Side-chain changes in a nanobody against the regulator of nucleoside diphosphate kinase

The starting design is a 117-residue nanobody (VHH) that sits against a largely helical face of the regulator of nucleoside diphosphate kinase from an Ignavibacteriota bacterium. All structures and effects on binding described here are computed, not measured. Numbering runs sequentially along each chain and follows no antibody scheme.

Target sequence: MKKSIYITDFDMRRFKWLANNAAKFDELYKKNIYRLEKELEKALIVEPKEIPPSVITMYTTYKIKDLATDKENTYTLVFPFDADTGQNKISILTQIGVSSIGLSSGDVIEFEDASGKRKIEIVEIIYQPEREGLFYS

Starting design: QVQLQESGGGLVQPGGSLRLSCAASGSTFSRLILGWYRQAPGKQRELVAAIGSNGITFYADSVKGRFTISRDNAKNTVYLQMNSLKPEDTAVYYCTAFDIRRAQEYWGQGTQVTVSS

The binder covers a cluster of aromatic target residues. Its Ile33, in CDR1, lies against Trp17, Phe25 and Phe81. In CDR2, Ala50 meets the target's Phe25 and Asn54 meets Phe81, while Phe58 joins the framework residue Leu47 against the target's Lys24. In CDR3, Phe98 rests on the target's Trp17, and Ile100 contacts Arg14, Trp17 and Phe79, with a hydrogen bond from its backbone to Arg14. The binder's Arg101 lies against Tyr59 and forms a salt bridge with Asp82, and its Ala103 touches Arg14.

The first design makes the change I56R in CDR2, where the isoleucine has no steady contact with the target. It is favored by the calculation and becomes the working design. Arg56 lies against the target's Phe25 and Asp26 and forms a salt bridge with the aspartate. The likely benefit is that a long, positively charged side chain reaches an acidic neighbor to which isoleucine offers nothing.

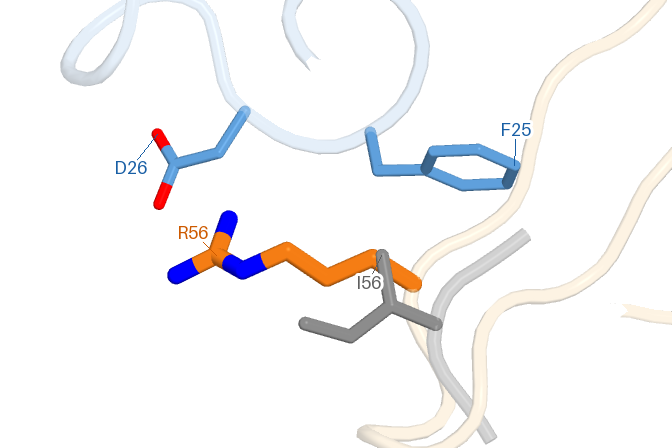
I56R beside the target's Phe25 and Asp26, with the old side chain in gray, the new one in orange and target residues in blue. Each close-up shows one of several predicted models, with close polar atoms joined by dashes; the description keeps to bonds found in a majority of the models.

R31K+R101L replaces two binder arginines. Arg31 in CDR1 has no lasting partner, whereas Arg101 contacts the target's Tyr59, pairs with Asp82 and hydrogen-bonds through its backbone to Arg14. The calculation disfavors the pair. The binder shifts, leaving Lys31 just grazing the target's Asp82 and Leu101 only brushing Phe10, Arg14 and Tyr136. Loss of the salt bridge is a plausible cause, though the two changes cannot be separated.

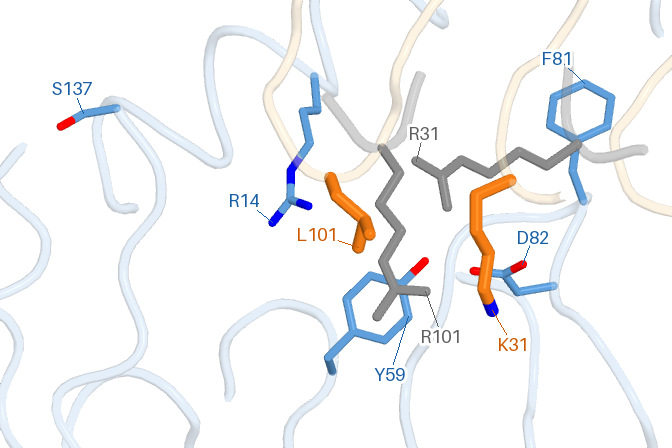
R31K+R101L with the target's Arg14, Tyr59, Phe81, Asp82 and Ser137.

G52R puts an arginine in place of a CDR2 glycine that makes faint contact with the target's Phe25. This design is strongly disfavored. The binder can no longer be placed reliably, so there are no new contacts to read. Probably the space beside Phe25 is too small for so long a charged side chain.

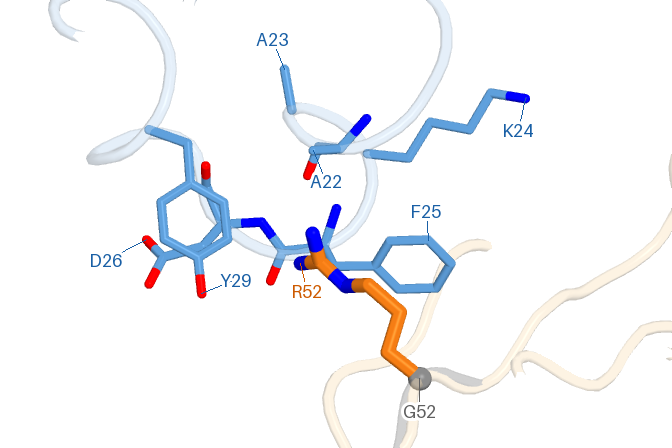
G52R laid onto the working design's pose, near target residues Ala22 to Asp26 and Tyr29.

In A50T+F98I, the residues replaced are the alanine against the target's Phe25 and the phenylalanine against its Trp17. The calculation disfavors the result by a wide margin and finds no dependable arrangement for the complex. A branched threonine may crowd Phe25, or isoleucine may be a poor substitute for a flat ring beside tryptophan. Either change could be responsible.

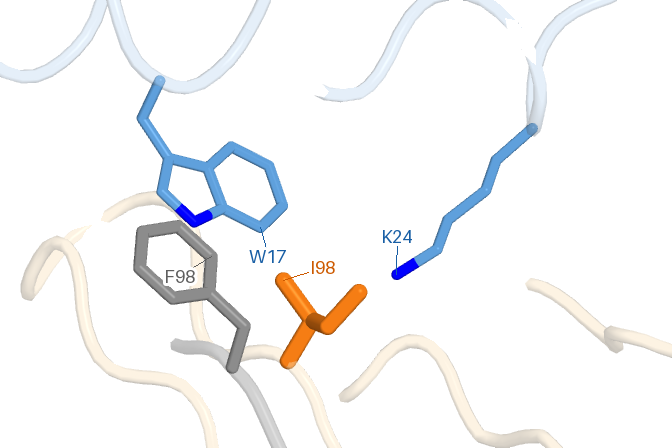
The F98I change with the target's Trp17 and Lys24.

F98Y+A103S changes two CDR3 residues, which touch the target's Trp17 and Arg14 respectively. The calculation favors it, and both changes join I56R in the working design. Tyr98 keeps a ring against Trp17, while Ser103 stays on Arg14 and adds a hydrogen bond to the target's Arg13. Elsewhere the binder's Ile100 gains contact with Leu18, and its Leu47 leaves Lys24. The new hydrogen bond is an appealing explanation, but neither change is tested alone.

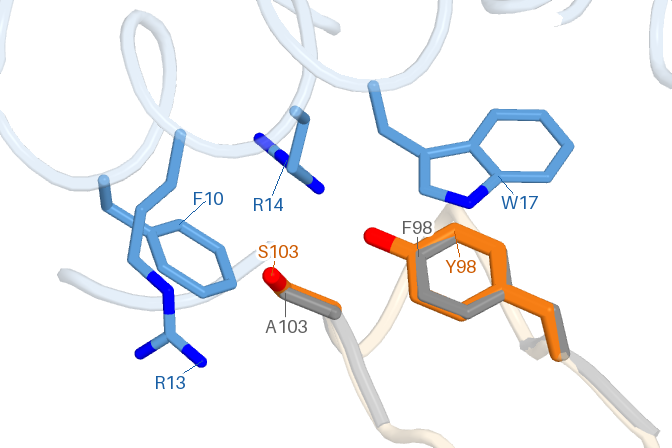
F98Y+A103S with the target's Phe10, Arg13, Arg14 and Trp17.

The next design is I33G+R56K. In the working design, Ile33 lies against the target's Trp17 and Phe25, and Arg56 contacts Phe25 and pairs with Asp26. The combination is heavily disfavored. Neither new residue holds a steady contact, so lysine does not reproduce the salt bridge here despite its charge, and the contacts around the target's Phe81 rearrange. Glycine probably leaves a gap over the aromatic cluster, although its share of the loss is unknown.

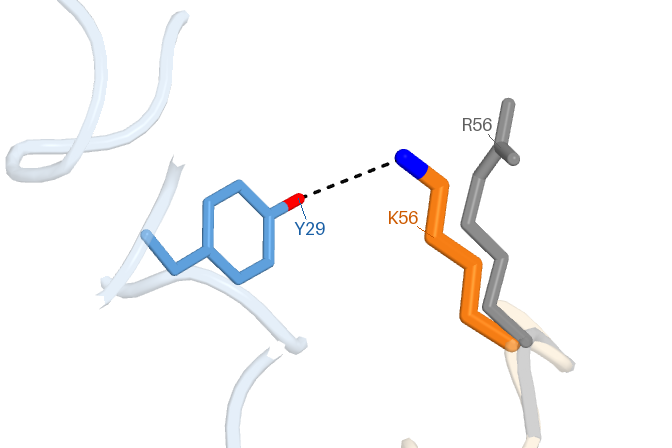
R56K near the target's Tyr29, with the earlier binder laid onto the new pose.

S53M lengthens a CDR2 serine that only skims the target's Phe81. The change is disfavored by the calculation. Met53 does settle against Phe81, and the binder's Leu47 regains Lys24, so the contacts do not explain the result. Added hydrophobic contact is evidently no guarantee of better predicted binding.

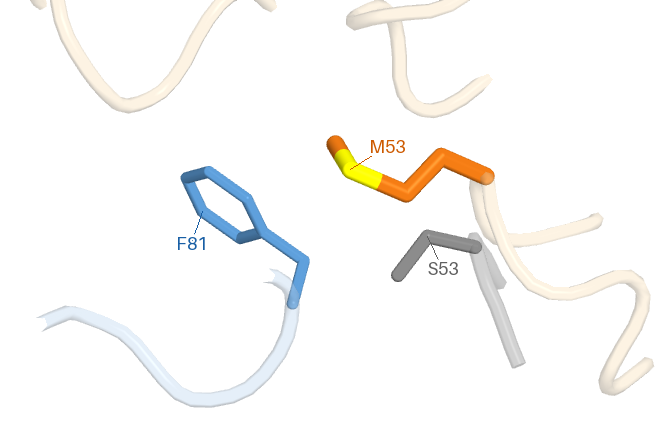
S53M beside the target's Phe81.

At the neighboring position, N54V replaces an asparagine that lightly touches the target's Phe25 and Tyr29. The calculation strongly disfavors it. Val54 finds no stable partner, although the binder's Arg56 gains a hydrogen bond to the backbone of Phe25. Such light contacts seem too little to account for the loss. Asparagine readily adopts turn conformations that valine resists, so the cost may lie in the shape of CDR2.

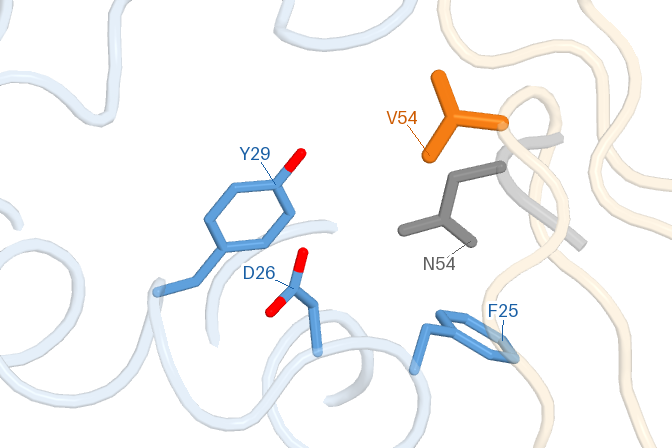
N54V with the target's Phe25, Asp26 and Tyr29.

Y98E exchanges the tyrosine resting on the target's Trp17 for glutamate. The design is sharply disfavored, and its position on the target becomes uncertain. Since both phenylalanine and tyrosine sit against Trp17 in earlier designs, the likely problem is the replacement of a broad aromatic surface with a charge that is costly to bury.

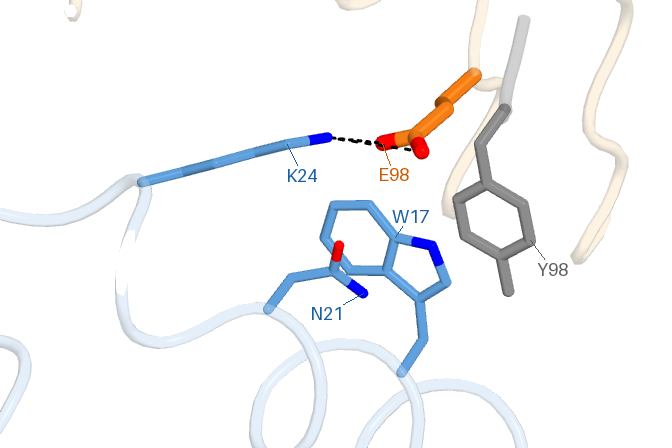
Y98E with the target's Trp17, Asn21 and Lys24.

A50I+Y98L alters the binder's contacts with Phe25 and Trp17, the first made by alanine and the second by tyrosine. The calculation heavily disfavors this pair and yields no trustworthy placement. As with A50T+F98I, position 50 grows while position 98 loses its ring. The two designs suggest that at least one of these moves is poorly tolerated, without showing which.

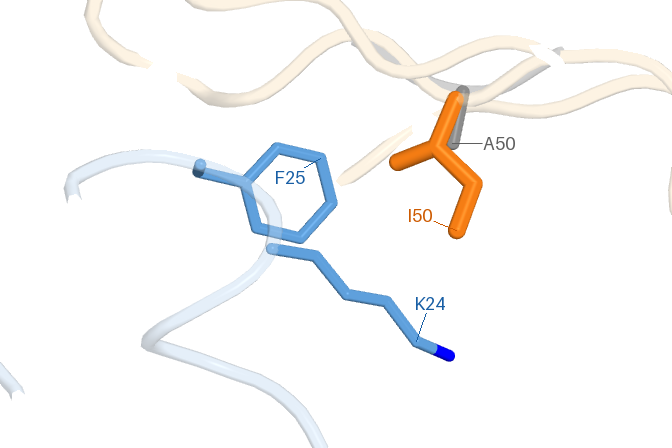
A50I laid onto the working design's pose, beside the target's Lys24 and Phe25.

F58E places a glutamate where a CDR2 phenylalanine lies along the target's Lys24. It is disfavored by a large margin. Glu58 still touches the lysine but forms no salt bridge with it. Lysine has a long hydrocarbon stem beneath its charged tip, and a ring probably covers that stem better than a carboxylate can. Opposite charges placed side by side do not necessarily pair.

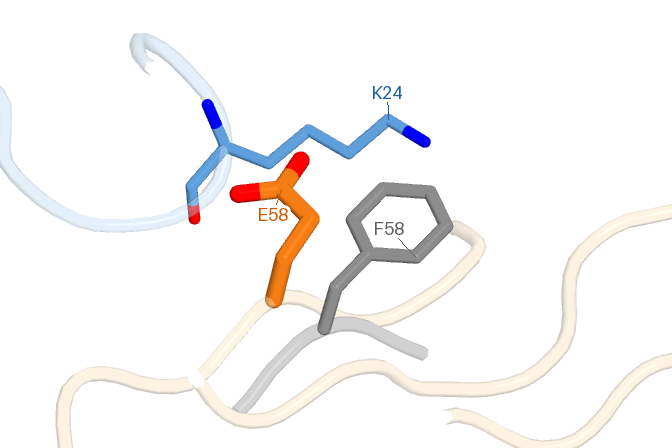
F58E beside the target's Lys24.

G52A adds a methyl group to the glycine that grazes the target's Phe25. The calculation strongly favors it, and it is carried into the working design. Ala52 nestles against both Phe25 and Phe81. The binder's Ile33 and Asn54 also gain contact with Phe81 as its Arg31, Ile100 and Arg101 give that contact up, and its Leu47 returns to Lys24. The methyl seems to fill a small hydrophobic space that cannot hold arginine, and it may also steady the loop.

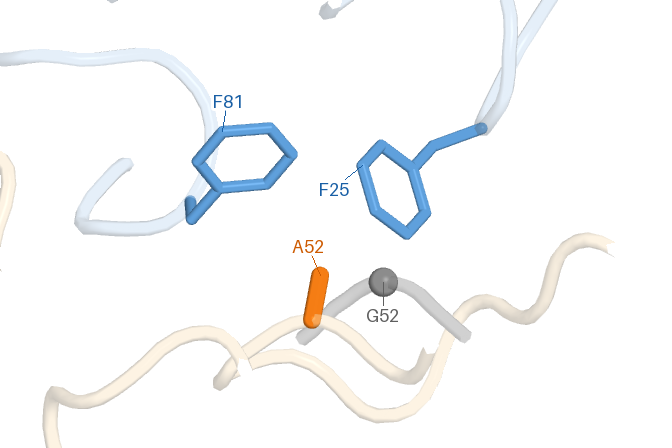
G52A with the target's Phe25 and Phe81.

R56G+S103V replaces two polar side chains. Arg56 pairs with the target's Asp26 and hydrogen-bonds to the backbone of Phe25, while Ser103 contacts Phe10, Arg13 and Arg14 and hydrogen-bonds to Arg13. The calculation is essentially indifferent, and the working design stays as it is. Gly56 retains only a trace of contact with Phe25, and Val103 keeps the serine's neighbors without the hydrogen bond. Either these polar interactions matter little once Ala52 is present, or better packing by valine offsets their loss.

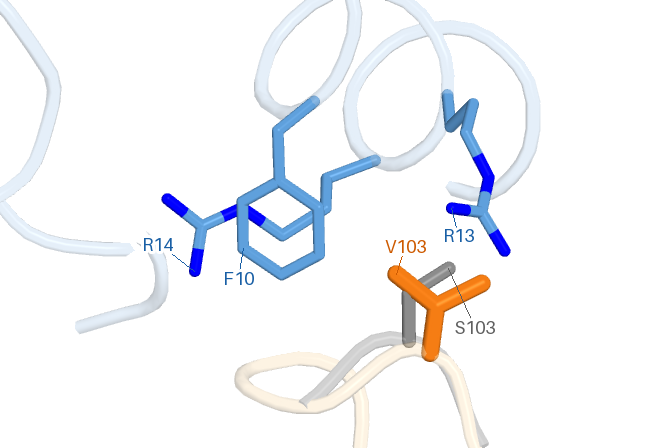
The S103V change with the target's Phe10, Arg13 and Arg14.

F58I+I100V shrinks two hydrophobic residues: Phe58, which lies on the target's Lys24 and Phe25, and Ile100, which meets its Trp17, Leu18 and Phe79. This design is disfavored. Ile58 keeps the same partners, but Val100 trades Leu18 for Phe81. Several other contacts come and go, with the binder's Ser103 losing its hydrogen bond to Arg13 and its Arg101 gaining one to the backbone of Ser137. Valine's shorter reach may contribute, though no single cause stands out.

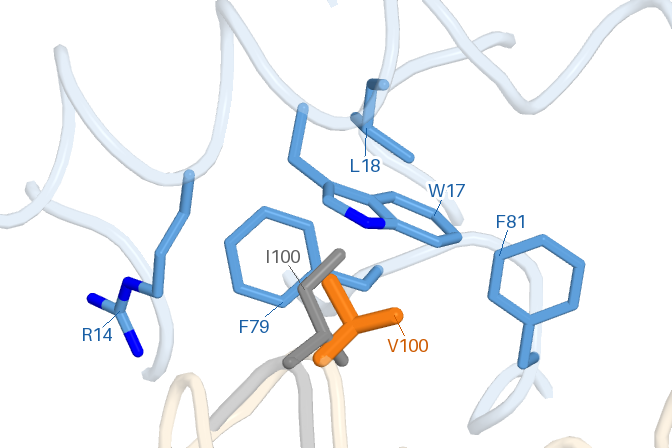
I100V, from F58I+I100V, with the target's Arg14, Trp17, Leu18, Phe79 and Phe81.

F58S+I100V combines the same shortening of Ile100 with a serine in place of the ring on the target's Lys24 and Phe25. The calculation disfavors this version too. Ser58 still touches both residues and adds a hydrogen bond to the backbone of Lys24, while Val100 keeps Trp17 and Phe79 but again misses Leu18. Both designs lose the Leu18 contact and the ring at position 58, so either loss could matter.

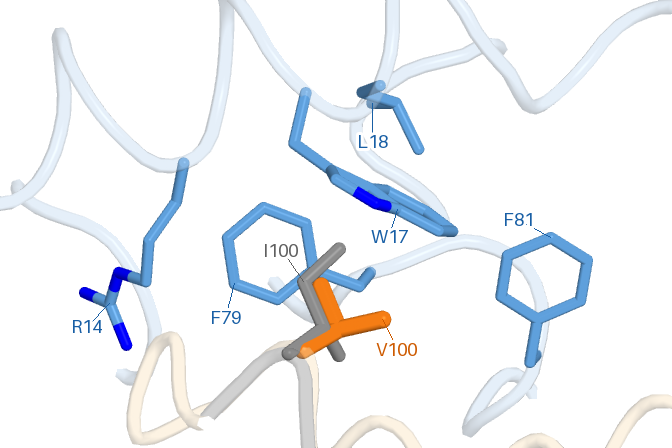
I100V, from F58S+I100V, with the target's Arg14, Trp17, Leu18, Phe79 and Phe81.

R56Y+I100Y substitutes tyrosines for the arginine paired with the target's Asp26 and the isoleucine among its Trp17, Leu18 and Phe79. The pair is disfavored by the calculation. Tyr56 lies against Phe25 and Asp26 without a salt bridge. Tyr100 contacts Phe79, Phe81 and Asp82 and hydrogen-bonds to the aspartate, but leaves Trp17 and Leu18, and the binder's Ser103 loses Phe10. The larger ring may not fit where isoleucine sits, although the change at position 56 could also contribute.

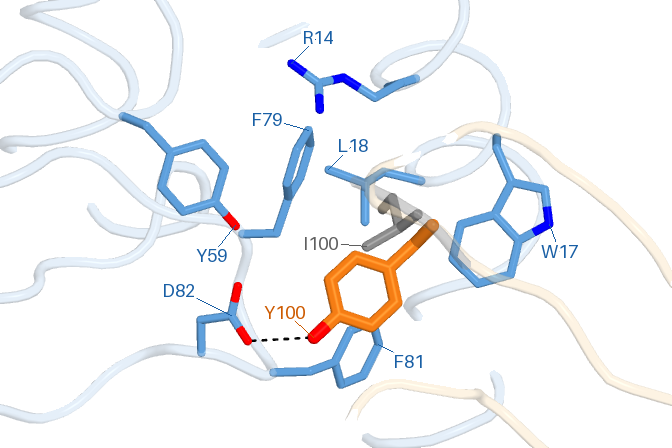
I100Y with target residues including Trp17, Leu18, Phe79, Phe81 and Asp82.

I100A, on its own, trims the isoleucine that touches the target's Trp17, Leu18 and Phe79 to a methyl group. The calculation disfavors the change. Ala100 makes only glancing contact with Arg14 and Phe79. This isolates position 100 and supports the inference that it needs enough hydrophobic bulk to reach Trp17 and Leu18.

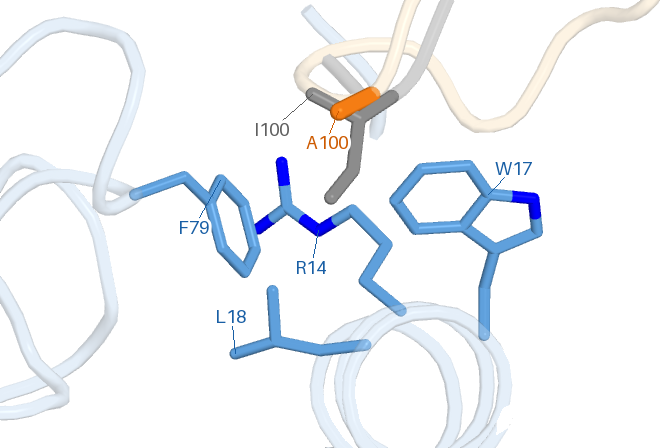
I100A with the target's Arg14, Trp17, Leu18 and Phe79.

The best design overall carries G52A+I56R+F98Y+A103S. The calculation strongly favors it over the starting design, and its interface is predicted with confidence.

Final design: QVQLQESGGGLVQPGGSLRLSCAASGSTFSRLILGWYRQAPGKQRELVAAIASNGRTFYADSVKGRFTISRDNAKNTVYLQMNSLKPEDTAVYYCTAYDIRRSQEYWGQGTQVTVSS

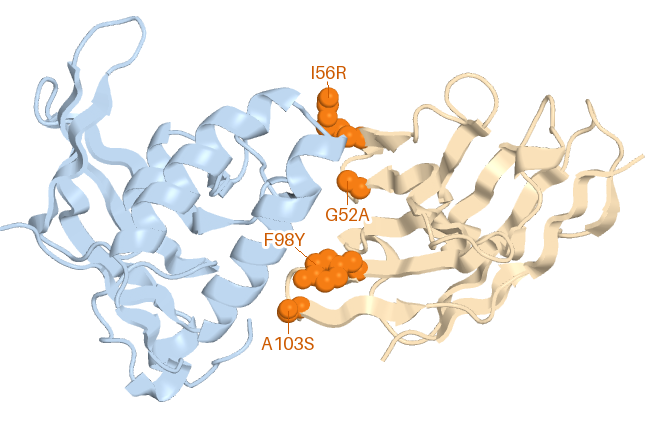
The whole final complex, with the target in pale blue, the binder in pale orange and the side chains that differ from the start as orange spheres.

The predictions favor a binder that fits closely over the target's Trp17, Phe25 and Phe81 and extends to Leu18 and Phe79. Single changes give the clearest guidance. Binder position 52 does best with alanine, far ahead of glycine or arginine. Position 98 suits an aromatic ring against Trp17, position 58 a phenylalanine along Lys24, and position 100 an isoleucine that reaches Leu18. Asn54 is worth keeping despite its modest contacts. The binder's Ile33, Ala50 and Arg101 also appear to carry the interface, offering hydrophobic bulk, a small side chain and a partner for the target's Asp82 respectively, though that evidence comes from paired changes.

Around this core, the predictions favor designs with the binder's Arg56 facing Asp26 and its Ser103 facing Arg13, but glycine and valine together do about as well in the final background. They argue against glutamate at positions 58 and 98, arginine at 52, methionine at 53, valine at 54 and alanine at 100, and against enlarging position 50 while removing the ring at 98. On this target, predicted binding responds most to side chains of the right size and shape around the aromatic cluster.